Designing a nanobody against a DUF1830 domain-containing protein from Gloeothece

The target, a DUF1830 domain-containing protein, has this sequence: MTQIFSPPGTDTSQQILCCYCNDTEQTIIARITNLNQRDCERVIFPKECFFFNVPPDAKLEIYRQSIIGVIEDVIPCVELQTS

The starting nanobody, numbered sequentially rather than by an antibody scheme, is: QVQLQESGGGLVQAGGSLRLSCAASGNTFAILVDGWYRQAPGKEREFVAGIYREDTRYADSVKGRFTISRDNAKNTVYLQMNSLKPEDTAVYYCAALIREDFITYWGQGTQVTVSS

This is the structural model for those sequences.
């Protein structure tokens, strides 16, 4: 069953529906940032897709393990918009 | 720093059960996510089960047969493995992902062998 996450306290009038899929075999950590409130943190298990509603100027920070250590990717949420 | 020690592996006949334990020591309050992985000979390490607070996730191949649980008082994570199949034969590793820097720590593994 797919659940859609909405950060608490955000204005729903200008939100976009986003999706990020963890195509790897490792657990990754996602943070929704650039909100008008505190950042939201989510665990995304292997092969799991994360659906979320955020304002268009929000960003998704992805933390994953690599051979050289933890890598952070910062993705503008508009790039993850499903529709 | 977190150290993980698996136990409970062994030889079991198909259809049998085993319970794996993963005892954590060191900076255990920093553990964000606990998980079990396995690696069969000639294959890549694969995800088996994970637990984050009350949220659990299982690989499709073990869903309904395996159960992950956590005893916070003992800093121990369990994997109850029921209805075991020869395909479950692998070295099982526990993993702990640490909130501070998101580094994953691994145990040294415990062998599970399921005979037909």
């Amino acid at each position: 069953m797919t659940q859609i996450f909405s950060p608490p306290g955000t204005d729903t009038s200008q939100q976009i529906l986003c999706c990020y899929c963890n195509d790897t075999e490792q657990t990754i950590i996602a943070r929704i940032t650039n909100l008008n409130q505190r950042d939201c943190e989510r665990v995304i298990f292997p092969k799991e897709c994360f659906f979320f509603n955020v304002p268009p100027d929000a960003k998704l920070e992805i933390y994953r393990q690599s051979i050289i250590g933890v890598i952070e990717d910062v993705i503008p949420c508009v790039e993850l918009q499903t529709s | 720093q977190v150290q993980l020690q698996e136990s409970g592996g062994g030889l079991v006949q198909a259809g049998g059960s085993l319970r794996l334990s993963c005892a954590a020591s060191g900076n255990t309050f920093a553990i964000l996510v606990d998980g079990w992985y396995r690696q069969a000979p000639g294959k890549e390490r694969e995800f088996v089960a994970g637990i984050y607070r009350e949220d659990t996730r299982y690989a499709d191949s073990v869903k309904g047969r395996f159960t992950i649980s956590r005893d916070n008082a003992k800093n121990t994570v369990y994997l109850q493995m029921n209805s075991l199949k020869p395909e479950d034969t692998a070295v099982y590793y526990c993993a702990a992902l640490i909130r501070e820097d998101f580094i994953t720590y691994w145990g040294q593994g415990t062998q599970v062998t399921v005979s037909s």

Every structure and every effect on binding described here is a computational prediction, not a measurement.

Trial 1 makes the swaps L32→V, R57→K and I103→L in the starting nanobody, and predicted binding is reduced. In CDR1, L32 rests against target I29, whereas the shorter valine loses that contact and only grazes target V43. In CDR2, K57 lies against target F45 as the arginine does, and in CDR3, L103 fits more closely against target Q65 and V70. The lost I29 contact is a plausible cost, though the swaps are not tested separately. The starting design remains the parent, meaning the best design so far, from which the next trial is made.

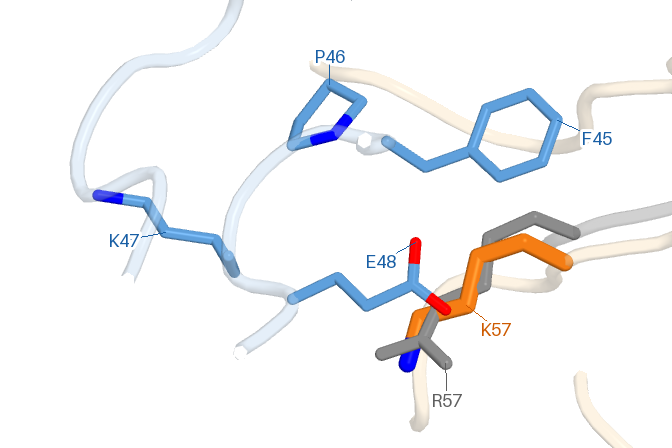
R57→K beside target F45 and E48, with the old side chain in gray, the new one in orange and target residues in blue. Dashes in these pictures mark polar contacts in a single prediction; the text goes by what most predictions agree on, which may be fewer bonds.

Trial 2 makes I51→L in CDR2, which leaves predicted binding about the same. Both side chains only brush target F45, so moving the branch point of this hydrophobic residue alters little at the interface. The parent keeps I51.

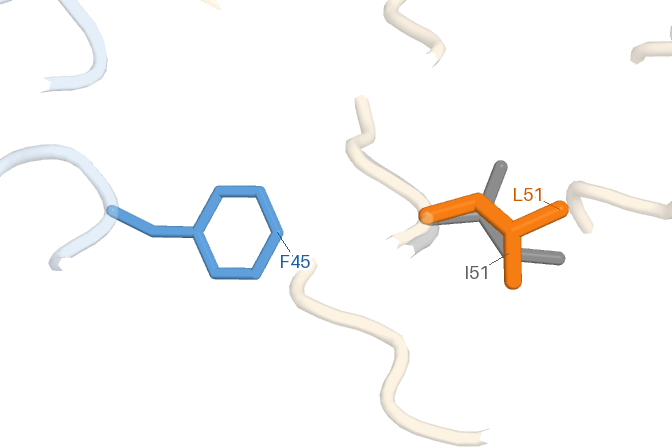
I51→L beside target F45.

Trial 3 combines R99→H, D101→K and I103→Q, all in CDR3, and predicted binding is essentially unchanged. The salt bridge from R99 to target E41 becomes a hydrogen bond from histidine, while binder F102 trades its contact with target V70 for one with E41. Binder positions 101 and 103 stay at the fringe of the site, which may be why a charge reversal and a polar replacement are tolerated. None of the swaps is kept.

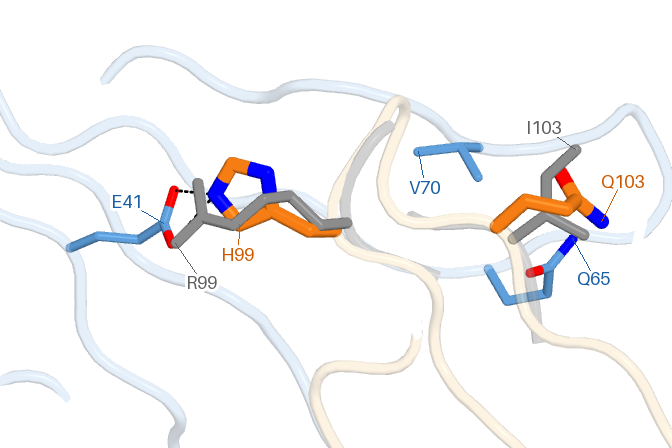
R99→H and I103→Q with target E41, Q65 and V70.

In trial 4, the single swap R57→D is expected to hurt binding. Aspartate still touches target F45, but it also brings a negative charge close to target E48. Repulsion between the carboxylates is the likely cause, and the parent keeps its arginine.

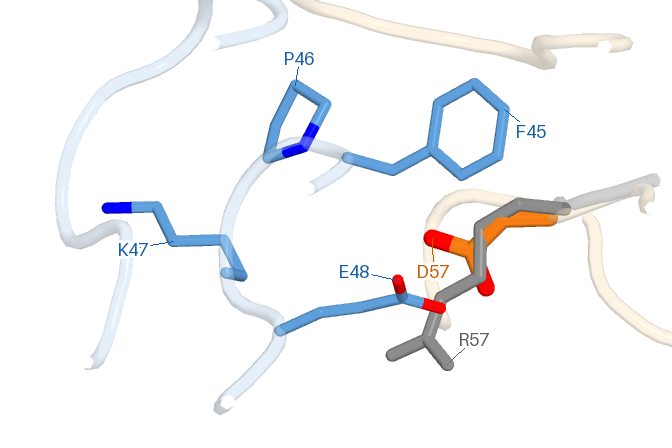
R57→D beside target F45 and E48.

Trial 5 joins D55→N to R57→K and I103→L, with no appreciable effect on predicted binding. N55, like the aspartate before it, hardly reaches target F45. K57 lies against target F45 and E48, and L103 against target Q65 and V70. These last two swaps also appear in trial 1, so suspicion for that loss falls on L32→V, although D55→N could be compensating here. The parent stays as it is.

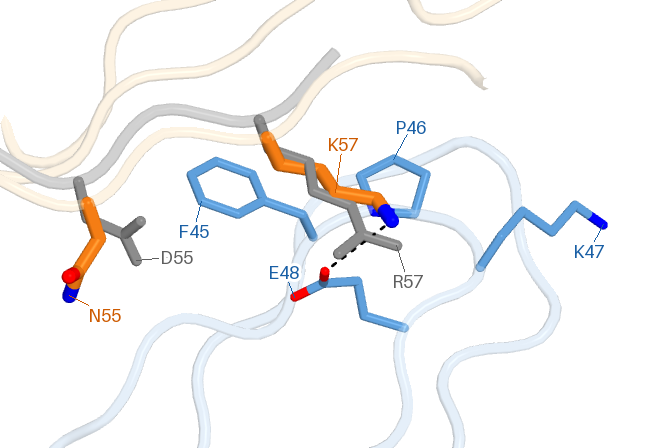
R57→K and D55→N with target F45, P46, K47 and E48.

Trial 6 introduces L32→M, G50→W and F102→V, and predicted binding is greatly reduced. The variant cannot be placed reliably on the target, so only the parent's contacts offer clues. There, F102 in CDR3 covers target I29, Y63 and V70, L32 also meets I29, and G50 sits at the edge of target F45. Valine may be too small to replace the ring, and tryptophan may not fit where glycine sits. The variant is dropped.

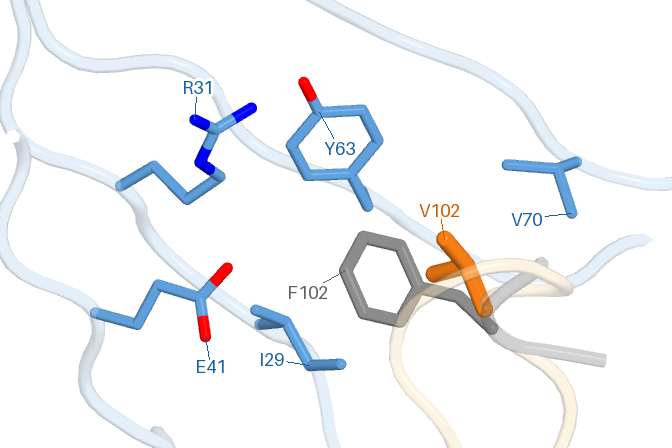
F102→V among target I29, R31, E41, Y63 and V70.

Trial 7 makes V33→I, D55→A and F102→H, a combination expected to hurt binding severely. Again no dependable model of the complex emerges. In the parent, V33 in CDR1 sits against target V43 and F45, while D55 is peripheral. Extra bulk at 33, or a more polar ring at 102 facing target I29 and V70, could disturb the hydrophobic fit, but these effects cannot be separated. The parent is retained.

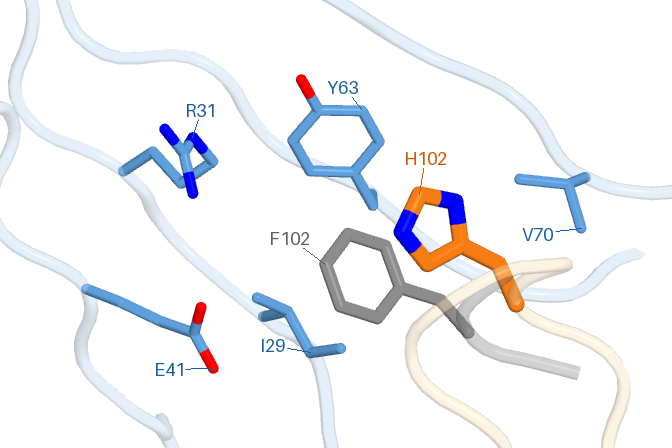
F102→H among target I29, R31, E41, Y63 and V70.

With I51→F in trial 8, predicted binding is about unchanged. Even the larger ring only skims target F45. A salt bridge appears between binder R57 and target E48, but it brings no overall gain, and the swap is not carried forward.

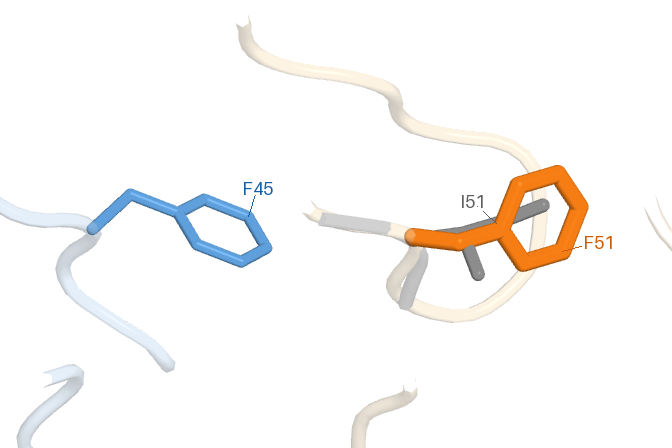
I51→F beside target F45.

Trial 9 combines G50→S, L97→D and F102→M, and predicted binding falls sharply. In the parent, L97 in CDR3 lies on target T27 and I29. Aspartate would put a charge against that largely nonpolar surface, where giving up its bound water is costly, and methionine would remove the flat ring at binder position 102. Both explanations are tentative, since the variant has no trustworthy bound arrangement and G50→S may also contribute. All three swaps are discarded.

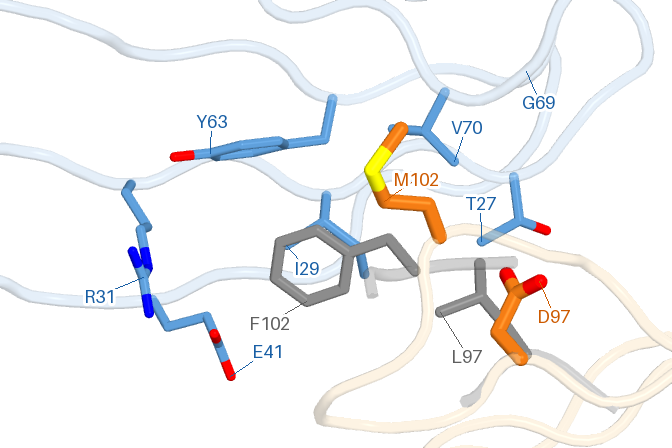
F102→M and L97→D, with the variant laid onto the parent's pose, near target T27, I29, Y63 and V70.

Trial 10 makes I51→G, and predicted binding holds roughly level. Contact with target F45 remains marginal. Elsewhere, binder R57 pairs with target E48 and binder T104 rests on target Q65, while binder R53 comes near the like charge of target R42. Leucine, phenylalanine and glycine all perform much like isoleucine, which suggests that side chain 51 contributes little to this interface. The parent is unchanged.

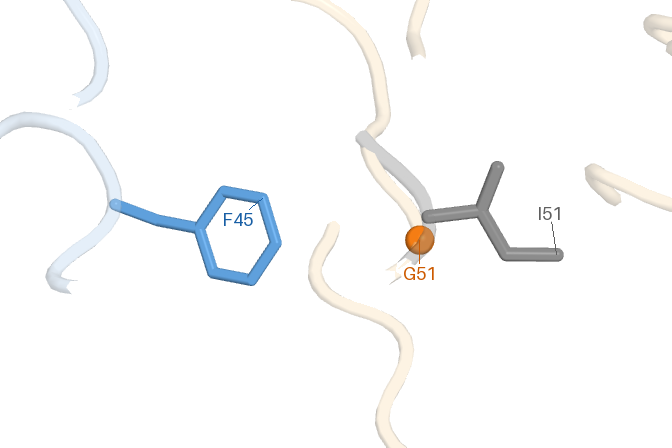
I51→G beside target F45.

Trial 11 makes Y52→P in CDR2, which greatly reduces predicted binding. The parent's tyrosine lies across target V43 and F45, and with proline the nanobody finds no convincing position on the target. Because this swap stands alone, the loss belongs to position 52. Proline removes the aromatic surface and also restricts the backbone, so either lost packing or a distorted loop could be responsible. The swap is rejected.

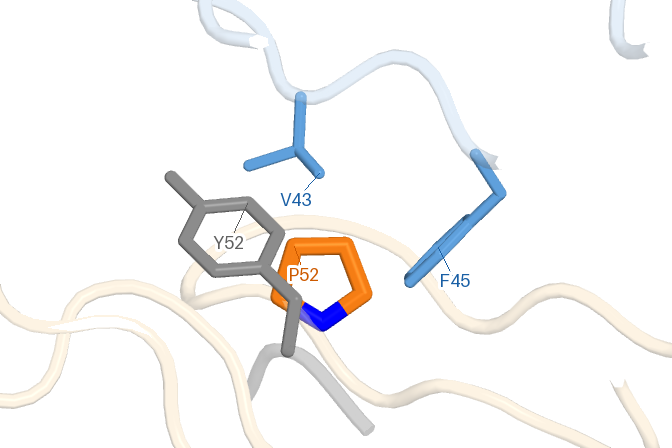
Y52→P beside target V43 and F45.

Trial 12 brings together A30→S, Y52→W and D101→T, and predicted binding is improved. W52 keeps the contacts with target V43 and F45 and extends to target R42, whose long side chain can lie along a broad indole ring. S30 makes no steady contact and T101 only grazes target V70, so tryptophan is the likeliest contributor, though it is not tested alone. Binder R99 loses its salt bridge to target E41, and binder F102 shifts from target V70 toward E41. This variant, with all three swaps, becomes the parent.

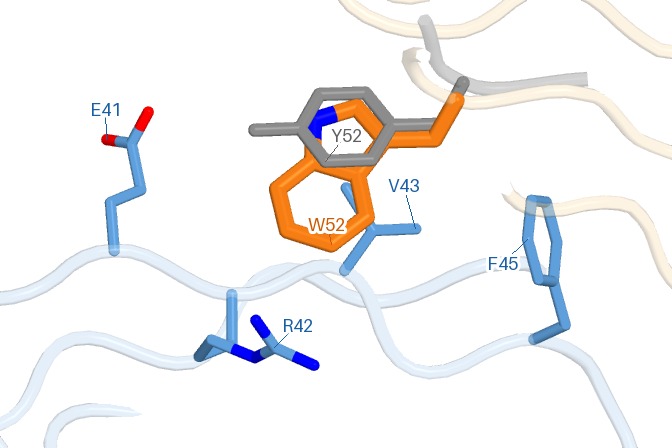
Y52→W with target E41, R42, V43 and F45.

Trial 13 applies V33→I, I51→M and F102→I to the new parent, and predicted binding drops steeply. In this parent, F102 touches target I29, R31, E41 and Y63 and makes a backbone hydrogen bond to target Q65. Isoleucine reaches only target I29 and V70. Meanwhile I33 spreads onto target T27 and I29, M51 stays peripheral, and binder D55 gains a salt bridge to target R42. The loss of the ring at 102 may outweigh these additions, or the larger residue at 33 may itself crowd the interface. None of the swaps is kept.

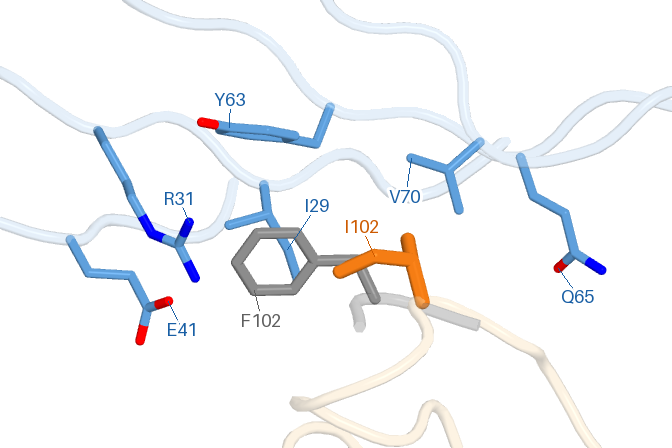
F102→I among target I29, R31, E41, Y63, Q65 and V70.

In trial 14, F102→Y alone is expected to help binding. The ring keeps its contacts with target I29, R31, E41 and Y63, and the residue now forms hydrogen bonds to R31 and E41. Binder L32 also gains contact with E41. Tyrosine appears to suit this mixed patch because its ring covers the nonpolar part, while its hydroxyl can accept a hydrogen bond from arginine and donate one to glutamate. The variant becomes the parent.

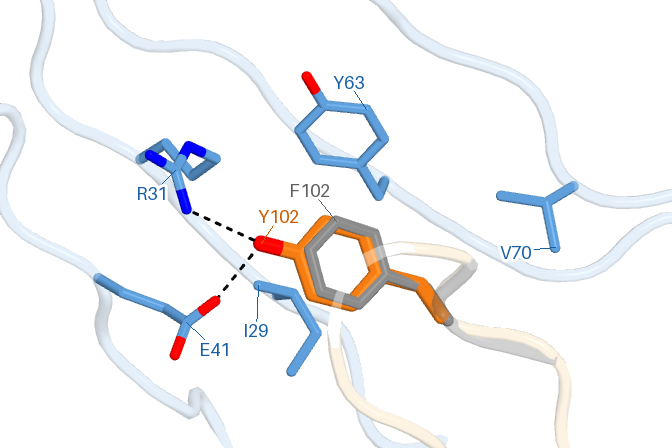
F102→Y among target I29, R31, E41, Y63 and V70.

Trial 15 makes Y102→R, and predicted binding is reduced. Arginine lies along target I29, Y63 and V70, but it lacks the hydrogen bonds to target R31 and E41 and places a positive charge near R31. Binder L32 also loses touch with E41. A nearby glutamate thus seems insufficient to favor a basic residue when the same patch also holds an arginine. The parent keeps Y102.

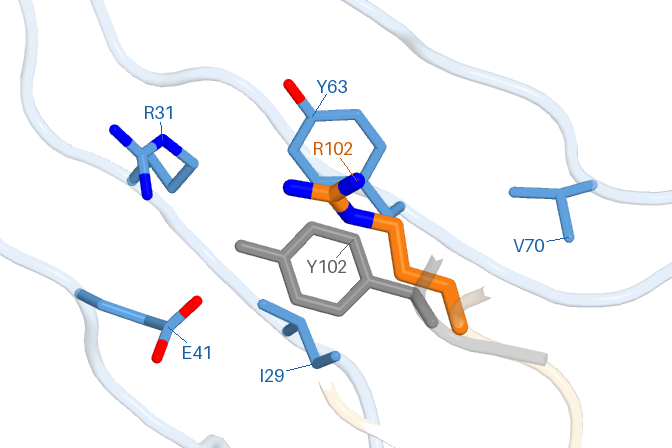
Y102→R among target I29, R31, E41, Y63 and V70.

Trial 16 combines D34→N, W52→Y and Y102→F, which together are expected to hurt binding. Binder position 34 has no steady target contact in either form. Y52 no longer reaches target R42, F102 cannot make the hydroxyl's hydrogen bonds to target R31 and E41, and binder L32 comes away from target I29 and E41. The result agrees with trials 12 and 14, although it does not show how the loss divides among the swaps. The parent stands.

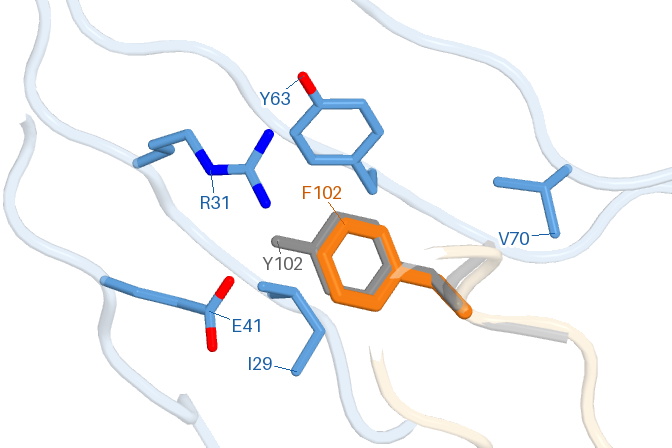
Y102→F among target I29, R31, E41, Y63 and V70.

Trial 17 makes V33→F, and predicted binding is reduced. Phenylalanine keeps the contacts with target V43 and F45 and adds target T27, and binder R99 regains its salt bridge to target E41. In the nanobody framework, however, Y37 exchanges its hydrogen bond to T27 for one to the backbone of target E25, and F47 loses its contact with F45. The larger side chain may make room for itself at the expense of its neighbors' fit. V33 is retained.

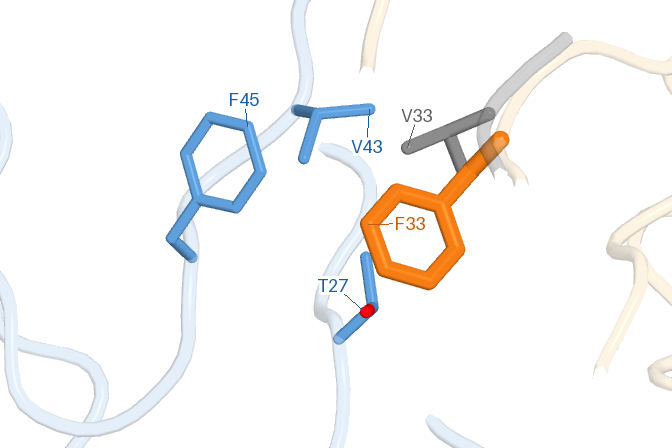
V33→F beside target T27, V43 and F45.

The best design overall is the one from trial 14, which carries A30→S, Y52→W, D101→T and F102→Y. Its predicted binding is greatly improved over the starting nanobody, and its interface is modelled with confidence.

Its sequence is: QVQLQESGGGLVQAGGSLRLSCAASGNTFSILVDGWYRQAPGKEREFVAGIWREDTRYADSVKGRFTISRDNAKNTVYLQMNSLKPEDTAVYYCAALIRETYITYWGQGTQVTVSS

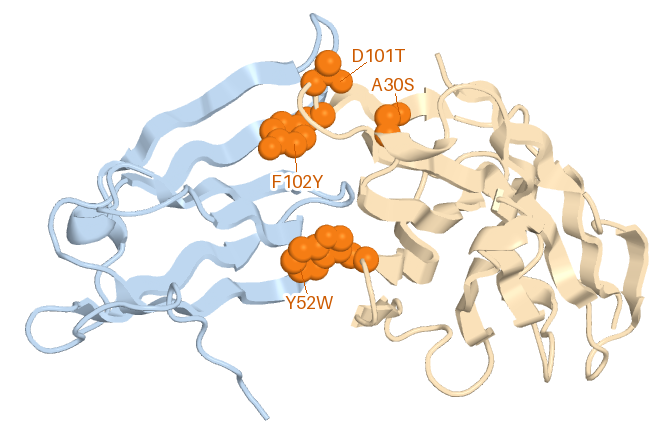
The whole final complex, with the target in pale blue, the binder in pale orange and the side chains that differ from the start as orange spheres.

For this target, the predictions favor a binder with an aromatic residue on each of two patches. At binder position 102 they favor tyrosine, which covers target I29 and Y63 while hydrogen bonding to target R31 and E41. At position 52 they favor a broad ring across target R42, V43 and F45, with tryptophan the probable preference. Around these, the best design keeps aliphatic L32 and L97 on target I29 and a compact V33 on target V43 and F45. The framework takes part too, with Y37 hydrogen bonding to target T27 and F47 lying on target F45 and P46, though neither is varied. Position 57, beside target E48, appears suited to arginine or lysine.

The predictions argue against proline at binder position 52, aspartate at 57, phenylalanine at 33 and arginine at 102, each of which is unfavorable alone. Shortening L32, placing a charge at 97, or putting valine, isoleucine, methionine or histidine at 102 also looks risky, although that evidence comes only from combined swaps. Binder positions 51, 55, 101 and 103 appear tolerant, and the salt bridge from binder R99 seems dispensable. What the models favor most is close coverage of target I29, V43 and F45, with polar groups matched to the charged residues beside them.